The target was a PilZ domain-containing protein from Gammaproteobacteria, possibly a single domain of a larger chain. The site combined a segment near the N terminus, a loop and several strands.

Target: MKDQRQFLRKALHCTVSIFDENQKSVGVMADYSDTGIMIASYQAIAVNQTFHFSMIDLPGNSGTKRSGRIEVQSAWCDKINTTQFGTGFRLLKADDSAKQMFQSYDAAQ

Starting nanobody (VHH): DVQLQASGGGSVQAGGSLRLSCVASQNIDRFIGLGWYRQVPGSQRERVALIVAIFTKYAGSVEGRFTISRDNAKNSIYLQMNNLKPEDSAVYYCRADLRRTYWGQGTQVTVSS

Computed backbone of the complex, before any changes:
């Protein structure tokens, strides 16, 4: 449940859940940067494919769920433990809400 | 782990050109992001140029003068620097993102007026 420091440049202070276009859970964000994100999931994700995901978090700020949309391209997918896969995505586009969410993660300690 | 070897720095007069190279120890096809950063003593590293998929991004101060490129067959990224200015003097670091961020050891660029 806690973040795995081997995947993070910065510690996330809240869980960021990732959902596909059909509102199905894909996984949780394990790491992020200005080039992309990493998602931990229980199922493998096909590489070199483009996805449209929703990011949803419930931060300690205000207690209101936030959501943002991102367009990403999978670059690699590997097993990270006995039950989970890690997938690295190139971040192609982010809407204004997602950009604000990313900015808030950069500022958080 | 990924090792990055940067080279191509040196001294040049203002208006000159240099080409930096960075060779990765493994296939760069899987990398999330590839880029060049620079640092002047006493300052934080700043982004100079970045490749994410088919997109490139440049710092405003270098746009139009610098070009980032990659050659997957050679596991290399490049920074072509034209019309160099004294304020471009810095240590230039290549950066590659995979599971984590990796940095090269840097190559010094010195531009004299």
């Amino acid at each position: 449940m806690k973040d795995q420091r081997q995947f993070l440049r910065k510690a996330l202070h809240c869980t960021v859940s990732i959902f596909d276009e059909n509102q199905k859970s894909v996984g949780v964000m394990a790491d992020y940067s200005d080039t992309g994100i990493m998602i931990a999931s229980y199922q493998a994700i096909a590489v070199n494919q483009t996805f449209h995901f929703s990011m949803i978090d419930l931060p300690g700020n205000s207690g209101t769920k936030r959501s943002g949309r991102i367009e990403v391209q999978s670059a690699w997918c590997d097993k990270i433990n006995t039950t989970q896969f890690g997938t690295g995505f190139r971040l192609l586009k982010a809407d204004d809400s997602a950009k604000q969410m990313f900015q808030s993660y950069d500022a958080a300690q | 782990d990924v090792q990055l070897q940067a080279s191509g720095g040196g001294s040049v007069q203002a208006g000159g050109s240099l080409r930096l190279s960075c060779v990765a120890s493994q296939n760069i096809d899987r990398f999330i992001g590839l880029g060049w950063y620079r640092q002047v003593p006493g300052s934080q590293r700043e982004r100079v140029a970045l490749i994410v998929a088919i997109f490139t991004k440049y710092a405003g101060s270098v746009e139009g003068r610098f070009t980032i490129s990659r050659d997957n067959a050679k596991n290399s990224i490049y920074l072509q620097m034209n019309n160099l200015k004294p304020e471009d003097s810095a240590v230039y670091y290549c950066r590659a993102d995979l599971r984590r961020t990796y940095w090269g050891q840097g190559t010094q660029v010195t531009v004299s007026s």

Residues were numbered sequentially along each chain, not by an antibody scheme. All structures and binding outcomes were computed rather than measured. Each mutant was made from and compared with the reference, the best design up to that point. The starting nanobody, which could not be placed reliably on the target, was the initial reference.

L50H in CDR2 with L98M in CDR3 ranked worse. Neither mutant nor reference had a dependable binding mode, so contacts could not explain the difference.

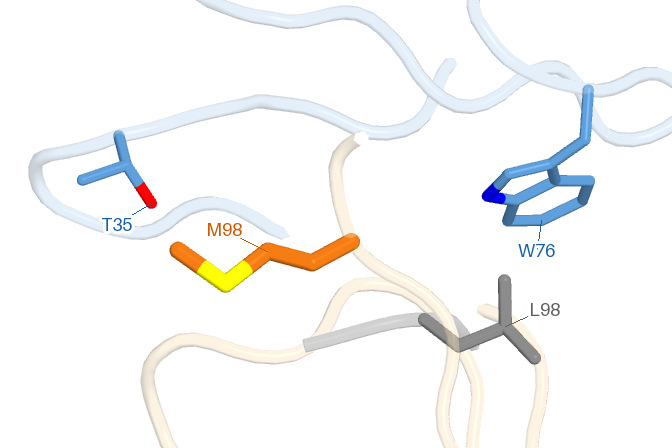
L98M near target T35 and W76, with the old side chain in gray, the new one in orange and target residues in blue. The close-ups each come from a single predicted structure, whose polar contacts are dashed; the text goes by what most predictions agree on, which may be fewer bonds.

The CDR3 mutations D97S and T101I were predicted to weaken binding. They removed a charge and added a hydrophobic group, but the placement remained too uncertain to interpret.

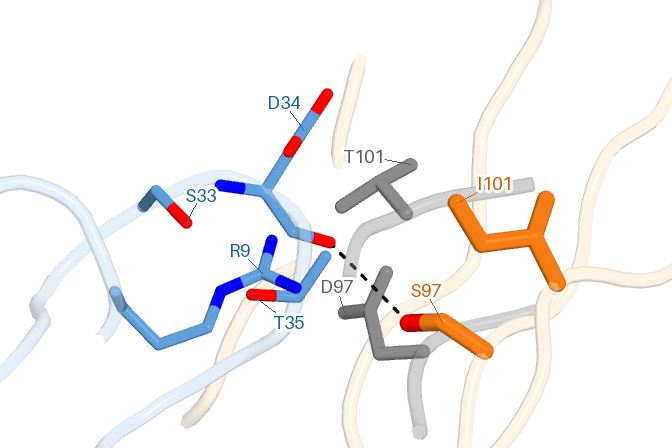
D97S and T101I with target R9, S33, D34 and T35.

R95K and L98F, also in CDR3, were expected to enhance affinity greatly, and this mutant became the reference. A well-defined complex emerged, in which K95 formed a salt bridge with target D34, while F98 lay against target W76 and hydrogen-bonded to it through the backbone. Charge pairing and aromatic packing plausibly anchored the loop, although their shares could not be separated.

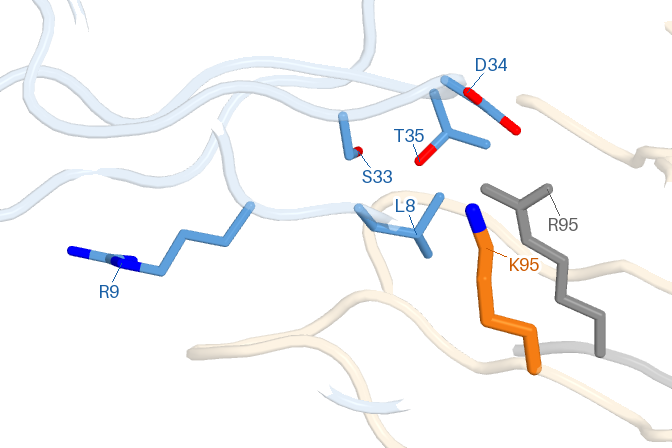
R95K with target L8, R9, S33, D34 and T35.

G33E in CDR1 with I51L in CDR2 ranked far worse, and the defined binding mode disappeared. G33 had grazed target T35, whereas I51 had made no consistent contact. Glutamate may have crowded the target loop and brought negative charge near its D34.

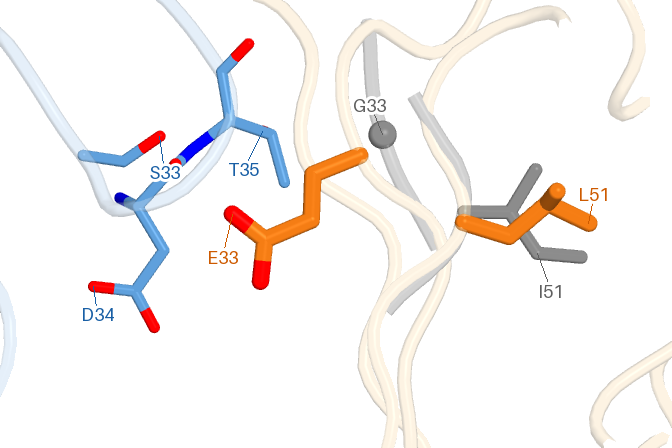
G33E and I51L, laid onto the earlier pose, with target S33, D34 and T35.

Combining F31Y in CDR1 with D97F in CDR3 was predicted to be very harmful. D97 had hydrogen-bonded to target S33 and T35; phenylalanine, unable to do so, packed against target D31, Y32, S33, G36 and I37. The backbone hydrogen bonds from binder positions 29 and 31 to target R90 vanished, as did packing of I32 on target T35. A new salt bridge from R30 to target D78 evidently did not compensate.

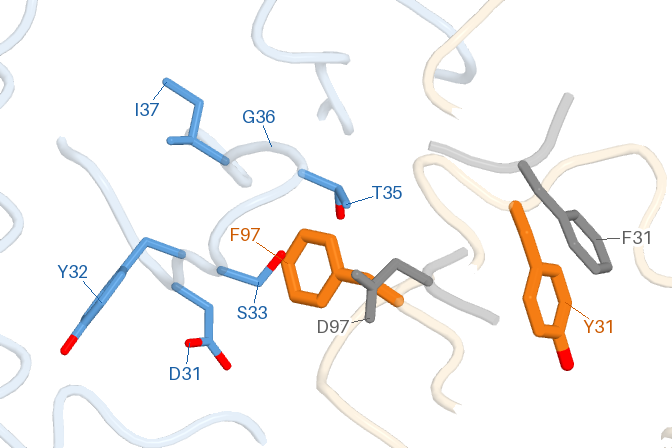
D97F and F31Y with target D31, Y32, S33, T35, G36 and I37.

A mutant carrying I32V in CDR1 and I54T, F55L and K57R in CDR2 was predicted to strengthen binding and became the reference. The nanobody shifted, and V32 retained the packing on target T35, G88, F89 and R90 but not W76. The three CDR2 positions had lacked stable contacts; now L55 packed on target L92 and R57 brushed target L91 and L92, while T54 stayed unengaged. Framework Y37 and W103 reached target F7, and F98 gained a backbone hydrogen bond to target R9. The broader interface may have explained the gain, which could not be assigned to one mutation.

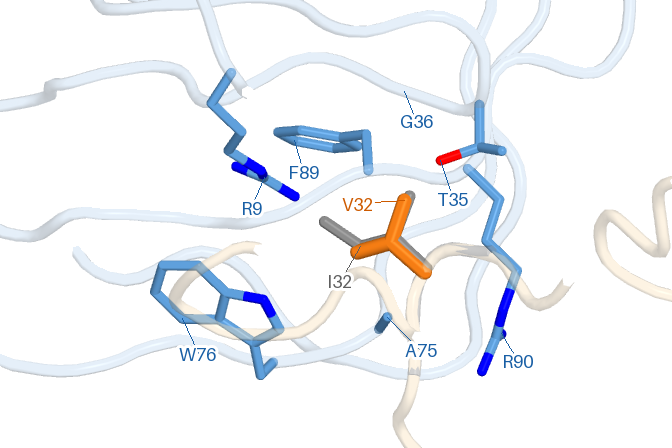
I32V with target R9, T35, G36, A75, W76, F89 and R90.

F31I in CDR1 with R57A in CDR2 was expected to reduce affinity sharply. I31 kept the backbone hydrogen bond to target R90, but A57 no longer reached target L91 or L92. The nanobody moved, and F98 lost its backbone hydrogen bonds to target R9 and W76, suggesting that peripheral residues helped to position CDR3.

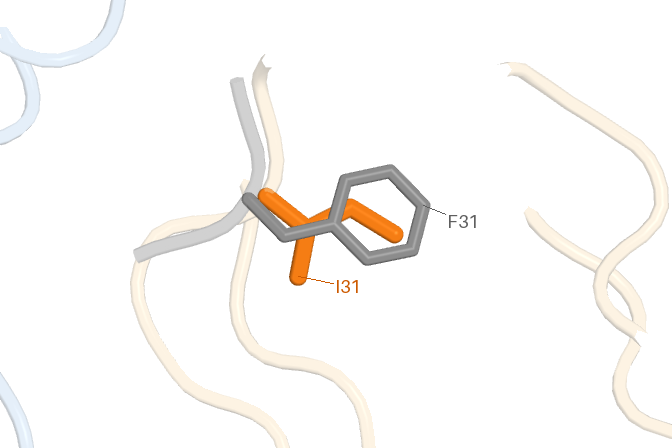
F31I, with no target residue close enough to be drawn.

L50T in CDR2 and R99Q in CDR3 were predicted to destabilize the complex severely, leaving no reliable placement. L50 had packed on target T35, and R99 had rested on target W76 while pairing with target D78. Threonine offered less nonpolar surface, and neutral glutamine could not form the salt bridge.

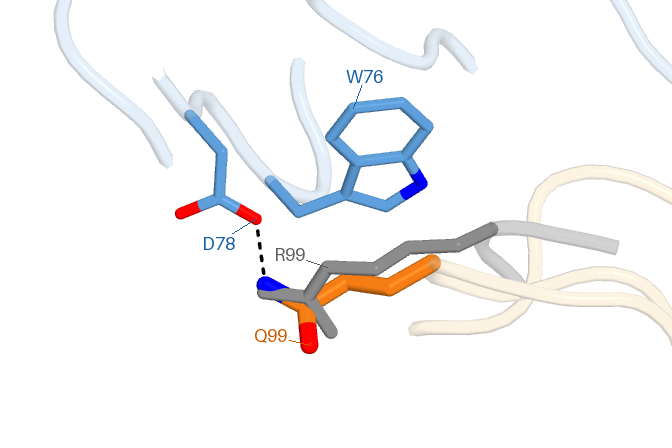
R99Q with target W76 and D78.

The mutant with G33T in CDR1 and K95Y in CDR3 ranked far worse. Its binding mode was unresolved. Tyrosine removed the charge that had paired with target D34, and threonine added bulk beside target T35; either could have been responsible.

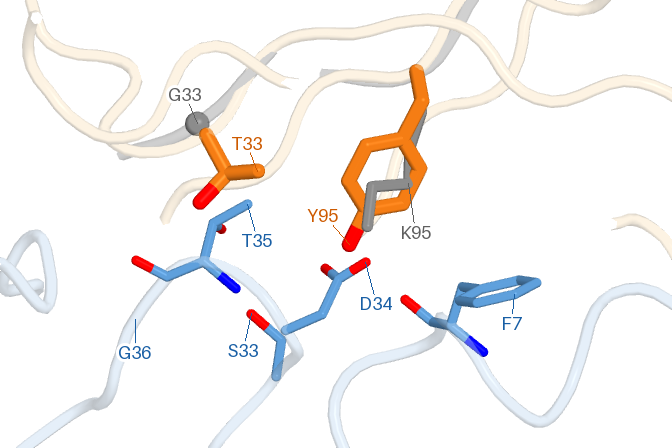
K95Y and G33T, laid onto the earlier pose, with target F7, S33, D34, T35 and G36.

V52S in CDR2, together with K95R, F98L and T101D in CDR3, was predicted to weaken binding. S52 kept the contact with target T35 but not R90, and L98 still engaged target W76 but lost the backbone hydrogen bond to target R9. R95 preserved the salt bridge to target D34 and touched target L8. Where T101 had only packed on target L8, D101 also met target F7 and hydrogen-bonded to the backbone of target L8 and R9. Other contacts appeared, including a salt bridge from D97 to target R9, while W103 moved from target F7 to L8. This mixed exchange did not clearly explain the decline.

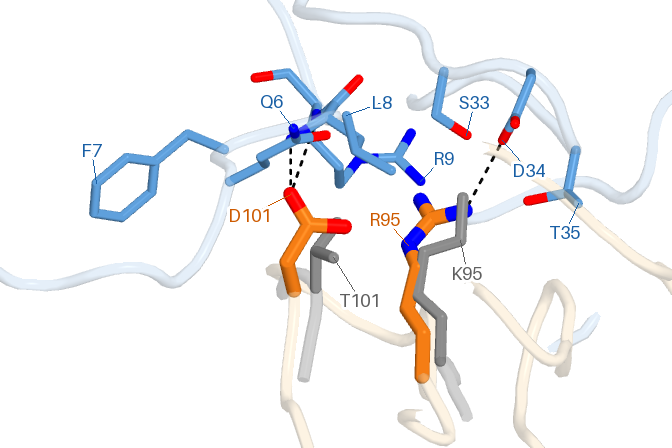
T101D and K95R with target Q6, F7, L8, R9, S33, D34 and T35.

F31I in CDR1 paired with F98L in CDR3 was expected to reduce affinity substantially. Backbone hydrogen bonds to target R90 and R9 persisted, but L98 neither packed on nor hydrogen-bonded to target W76, and framework R45 left target Q4. Leucine was perhaps a less dependable partner for tryptophan than an aromatic ring.

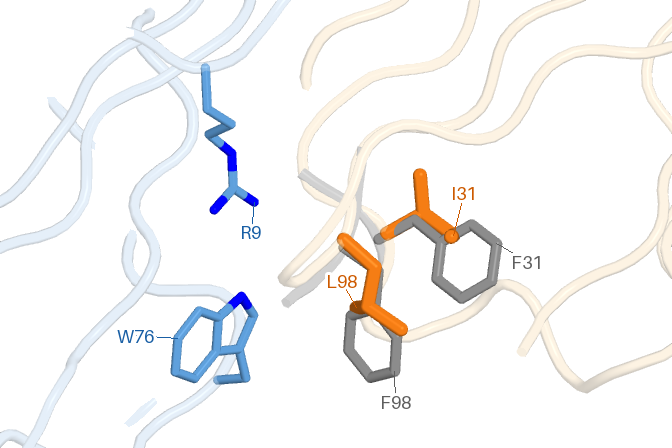
F98L and F31I with target R9 and W76.

R30I and F31Y in CDR1, A53T in CDR2 and R99Q in CDR3 together ranked far worse, with no trustworthy placement. In the reference, R30 packed on target A75, F31 bonded to target R90 through the backbone, and A53 skimmed target Q73, R90 and L92. The charge facing target D78 was again removed, but no single cause could be identified.

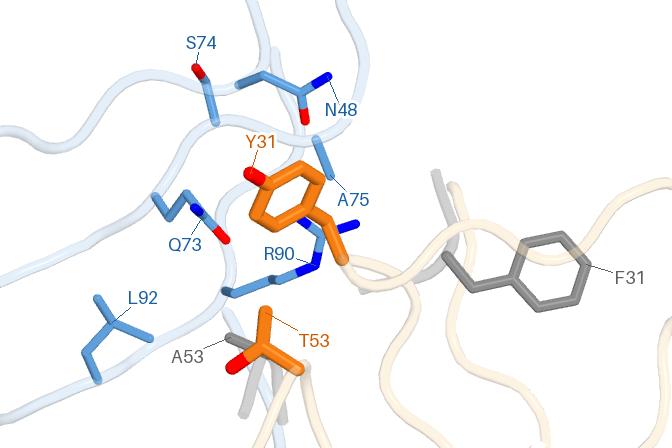
F31Y and A53T, laid onto the earlier pose, with target N48, Q73, S74, A75, R90 and L92.

D29E in CDR1 with L50M in CDR2 was predicted to be very harmful. The reference's backbone hydrogen bond from D29 to target R90 and packing of L50 on target T35 gave way to an uncertain arrangement. Both mutations conserved chemical character, so length or shape may have mattered.

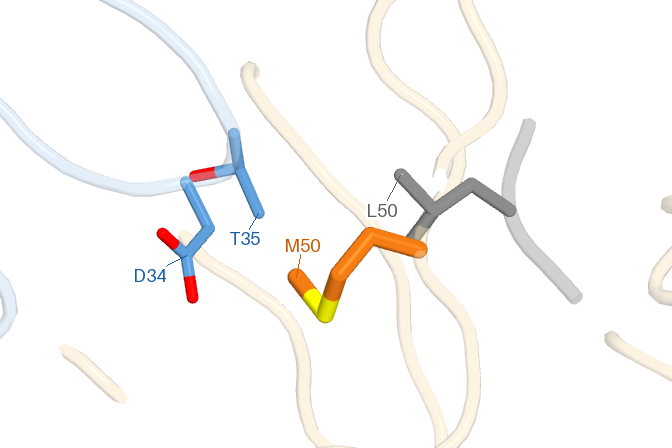
L50M with target D34 and T35.

The CDR3 mutations R100L and T101I were predicted to stabilize the complex and were carried forward. R100 had made no lasting contact, whereas L100 lightly touched target F7 and R9. T101 had packed on target L8; I101 instead packed on target F7 and R9 and formed a hydrogen bond between its backbone and that of F7. D97 gained a salt bridge to target R9, although Y37 and R45 left target F7 and R45 also left target Q4. Nonpolar side chains plausibly suited F7, and removing R100 may have eased the approach to the positive R9.

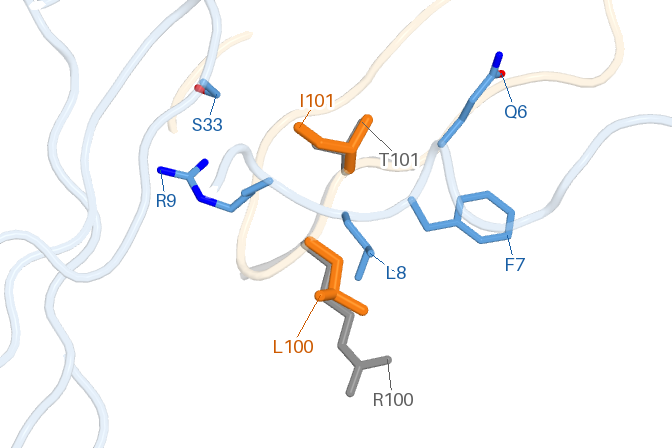
T101I and R100L with target Q6, F7, L8, R9 and S33.

In CDR1, R30T with G33S ranked far worse, and the nanobody no longer docked convincingly. Threonine shortened the side chain that had reached target A75. Even serine at position 33 accompanied the same collapse as glutamate and threonine, hinting at little room beside target T35, though none was tested alone.

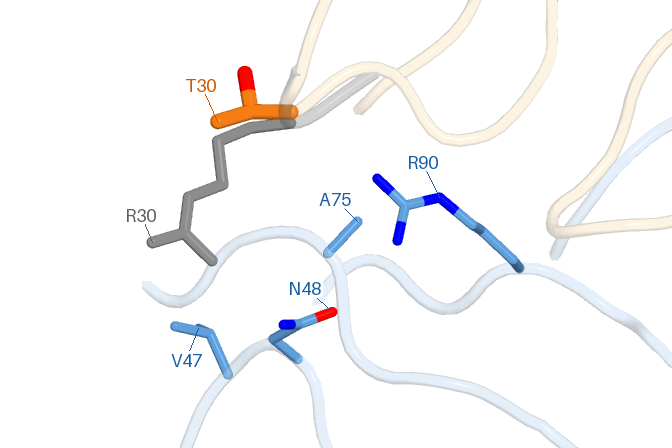
R30T, laid onto the earlier pose, with target V47, N48, A75 and R90.

V32Y in CDR1 and L50I in CDR2 were expected to reduce affinity greatly. No clear binding mode survived. Tyrosine may have been too large for the space V32 filled against target T35, G88, F89 and R90, and isoleucine altered the branching of another residue packed on target T35.

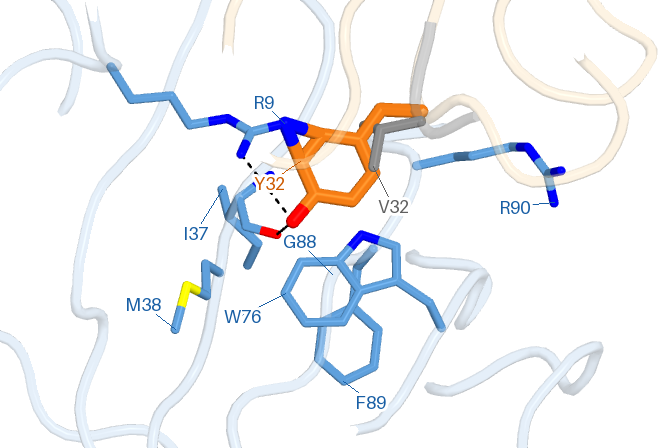
V32Y with target R9, I37, M38, W76, G88, F89 and R90.

R57M in CDR2 with L100E in CDR3 was predicted to weaken binding. M57 lost the light contact with target L91, and E100 left target F7 and only grazed target R9, forming no salt bridge. R45 regained target F7 and I101 reached target L8, but the backbone hydrogen bond from I101 to target F7 disappeared, a possible cause of the decline.

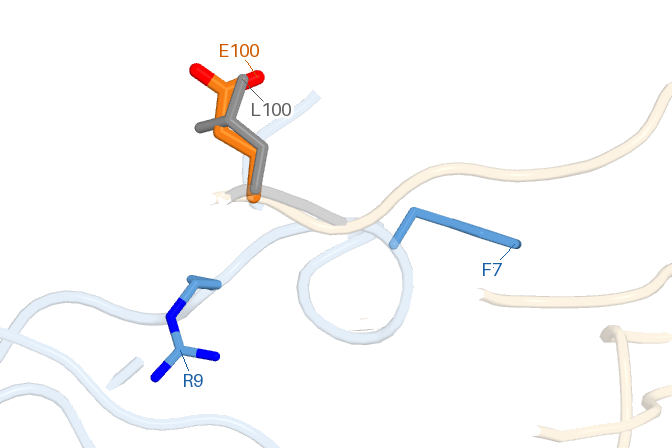
L100E with target F7 and R9.

Reverting two CDR3 residues, through F98L and I101T, ranked far worse. L98 still packed on target W76, but its backbone hydrogen bond switched to target R9, and T101 made only glancing contact with target F7 and R9. D97 lost its bonds to target R9 and S33 and lay near the like-charged target D34, while R99 lost its salt bridge to target D78. The larger hydrophobic residues may therefore have held their charged neighbors in register.

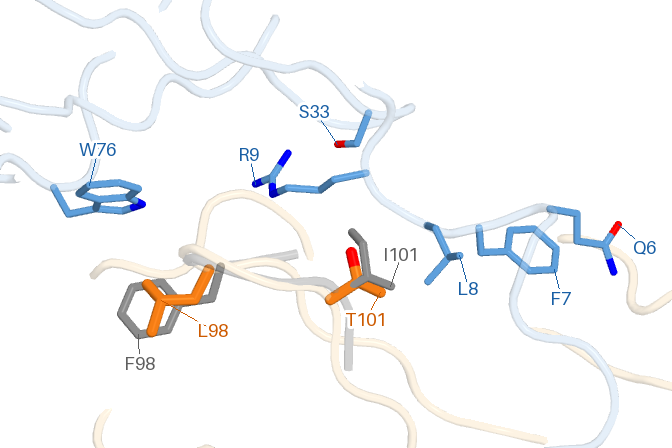
I101T and F98L with target Q6, F7, L8, R9, S33 and W76.

D97T and I101V in CDR3 were predicted to destabilize the complex markedly, and its geometry became uncertain. Threonine lacked the charge with which D97 had engaged target R9, alongside hydrogen bonds to target S33 and T35. Valine offered less surface to target F7 and R9.

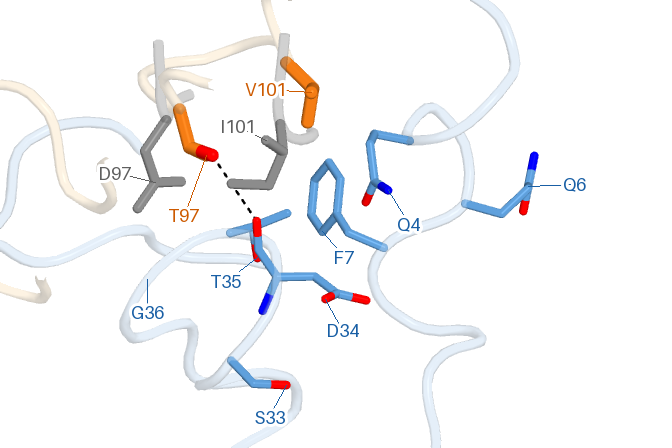
I101V and D97T with target Q4, Q6, F7, S33, D34, T35 and G36.

The best design overall carried I32V, I54T, F55L, K57R, R95K, L98F, R100L and T101I. It ranked far better than the starting nanobody and had a confidently predicted interface.

Final nanobody: DVQLQASGGGSVQAGGSLRLSCVASQNIDRFVGLGWYRQVPGSQRERVALIVATLTRYAGSVEGRFTISRDNAKNSIYLQMNNLKPEDSAVYYCKADFRLIYWGQGTQVTVSS

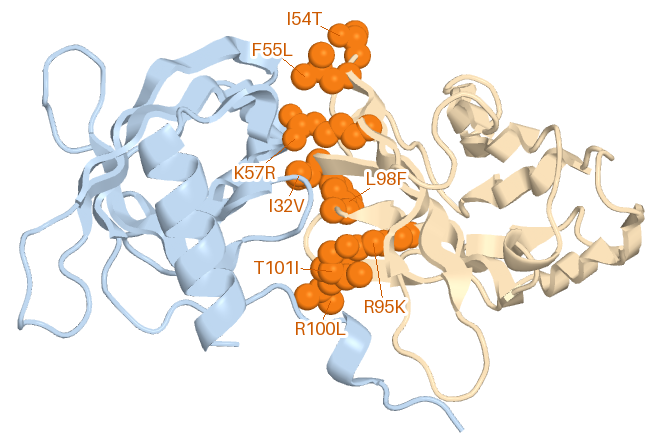
The final complex, with the target in pale blue, the binder in pale orange and side chains differing from the start as orange spheres.

Because mutations were always combined, preferences at single positions remained inferences. The predictions favored a CDR3 that matched the target's charges: a positive residue at 95 for target D34, supported by framework R47 and Y37; aspartate at 97 for target R9, S33 and T35; and arginine at 99 for target D78. They also favored phenylalanine at 98 against target W76, and hydrophobic residues at 100 and 101 which, with W103, faced target F7.

Elsewhere, the models favored compact aliphatic residues at binder positions 32, 50 and 52 around target T35, leucine at 55 for target L92, and retention of D29, R30 and F31, which met target R90 through backbone hydrogen bonds and target A75 through packing. The changes to avoid, by these predictions, were adding a side chain at 33, placing a bulky ring at 32, replacing F31, L50 or F98 even conservatively, and removing the charge at 95, 97 or 99.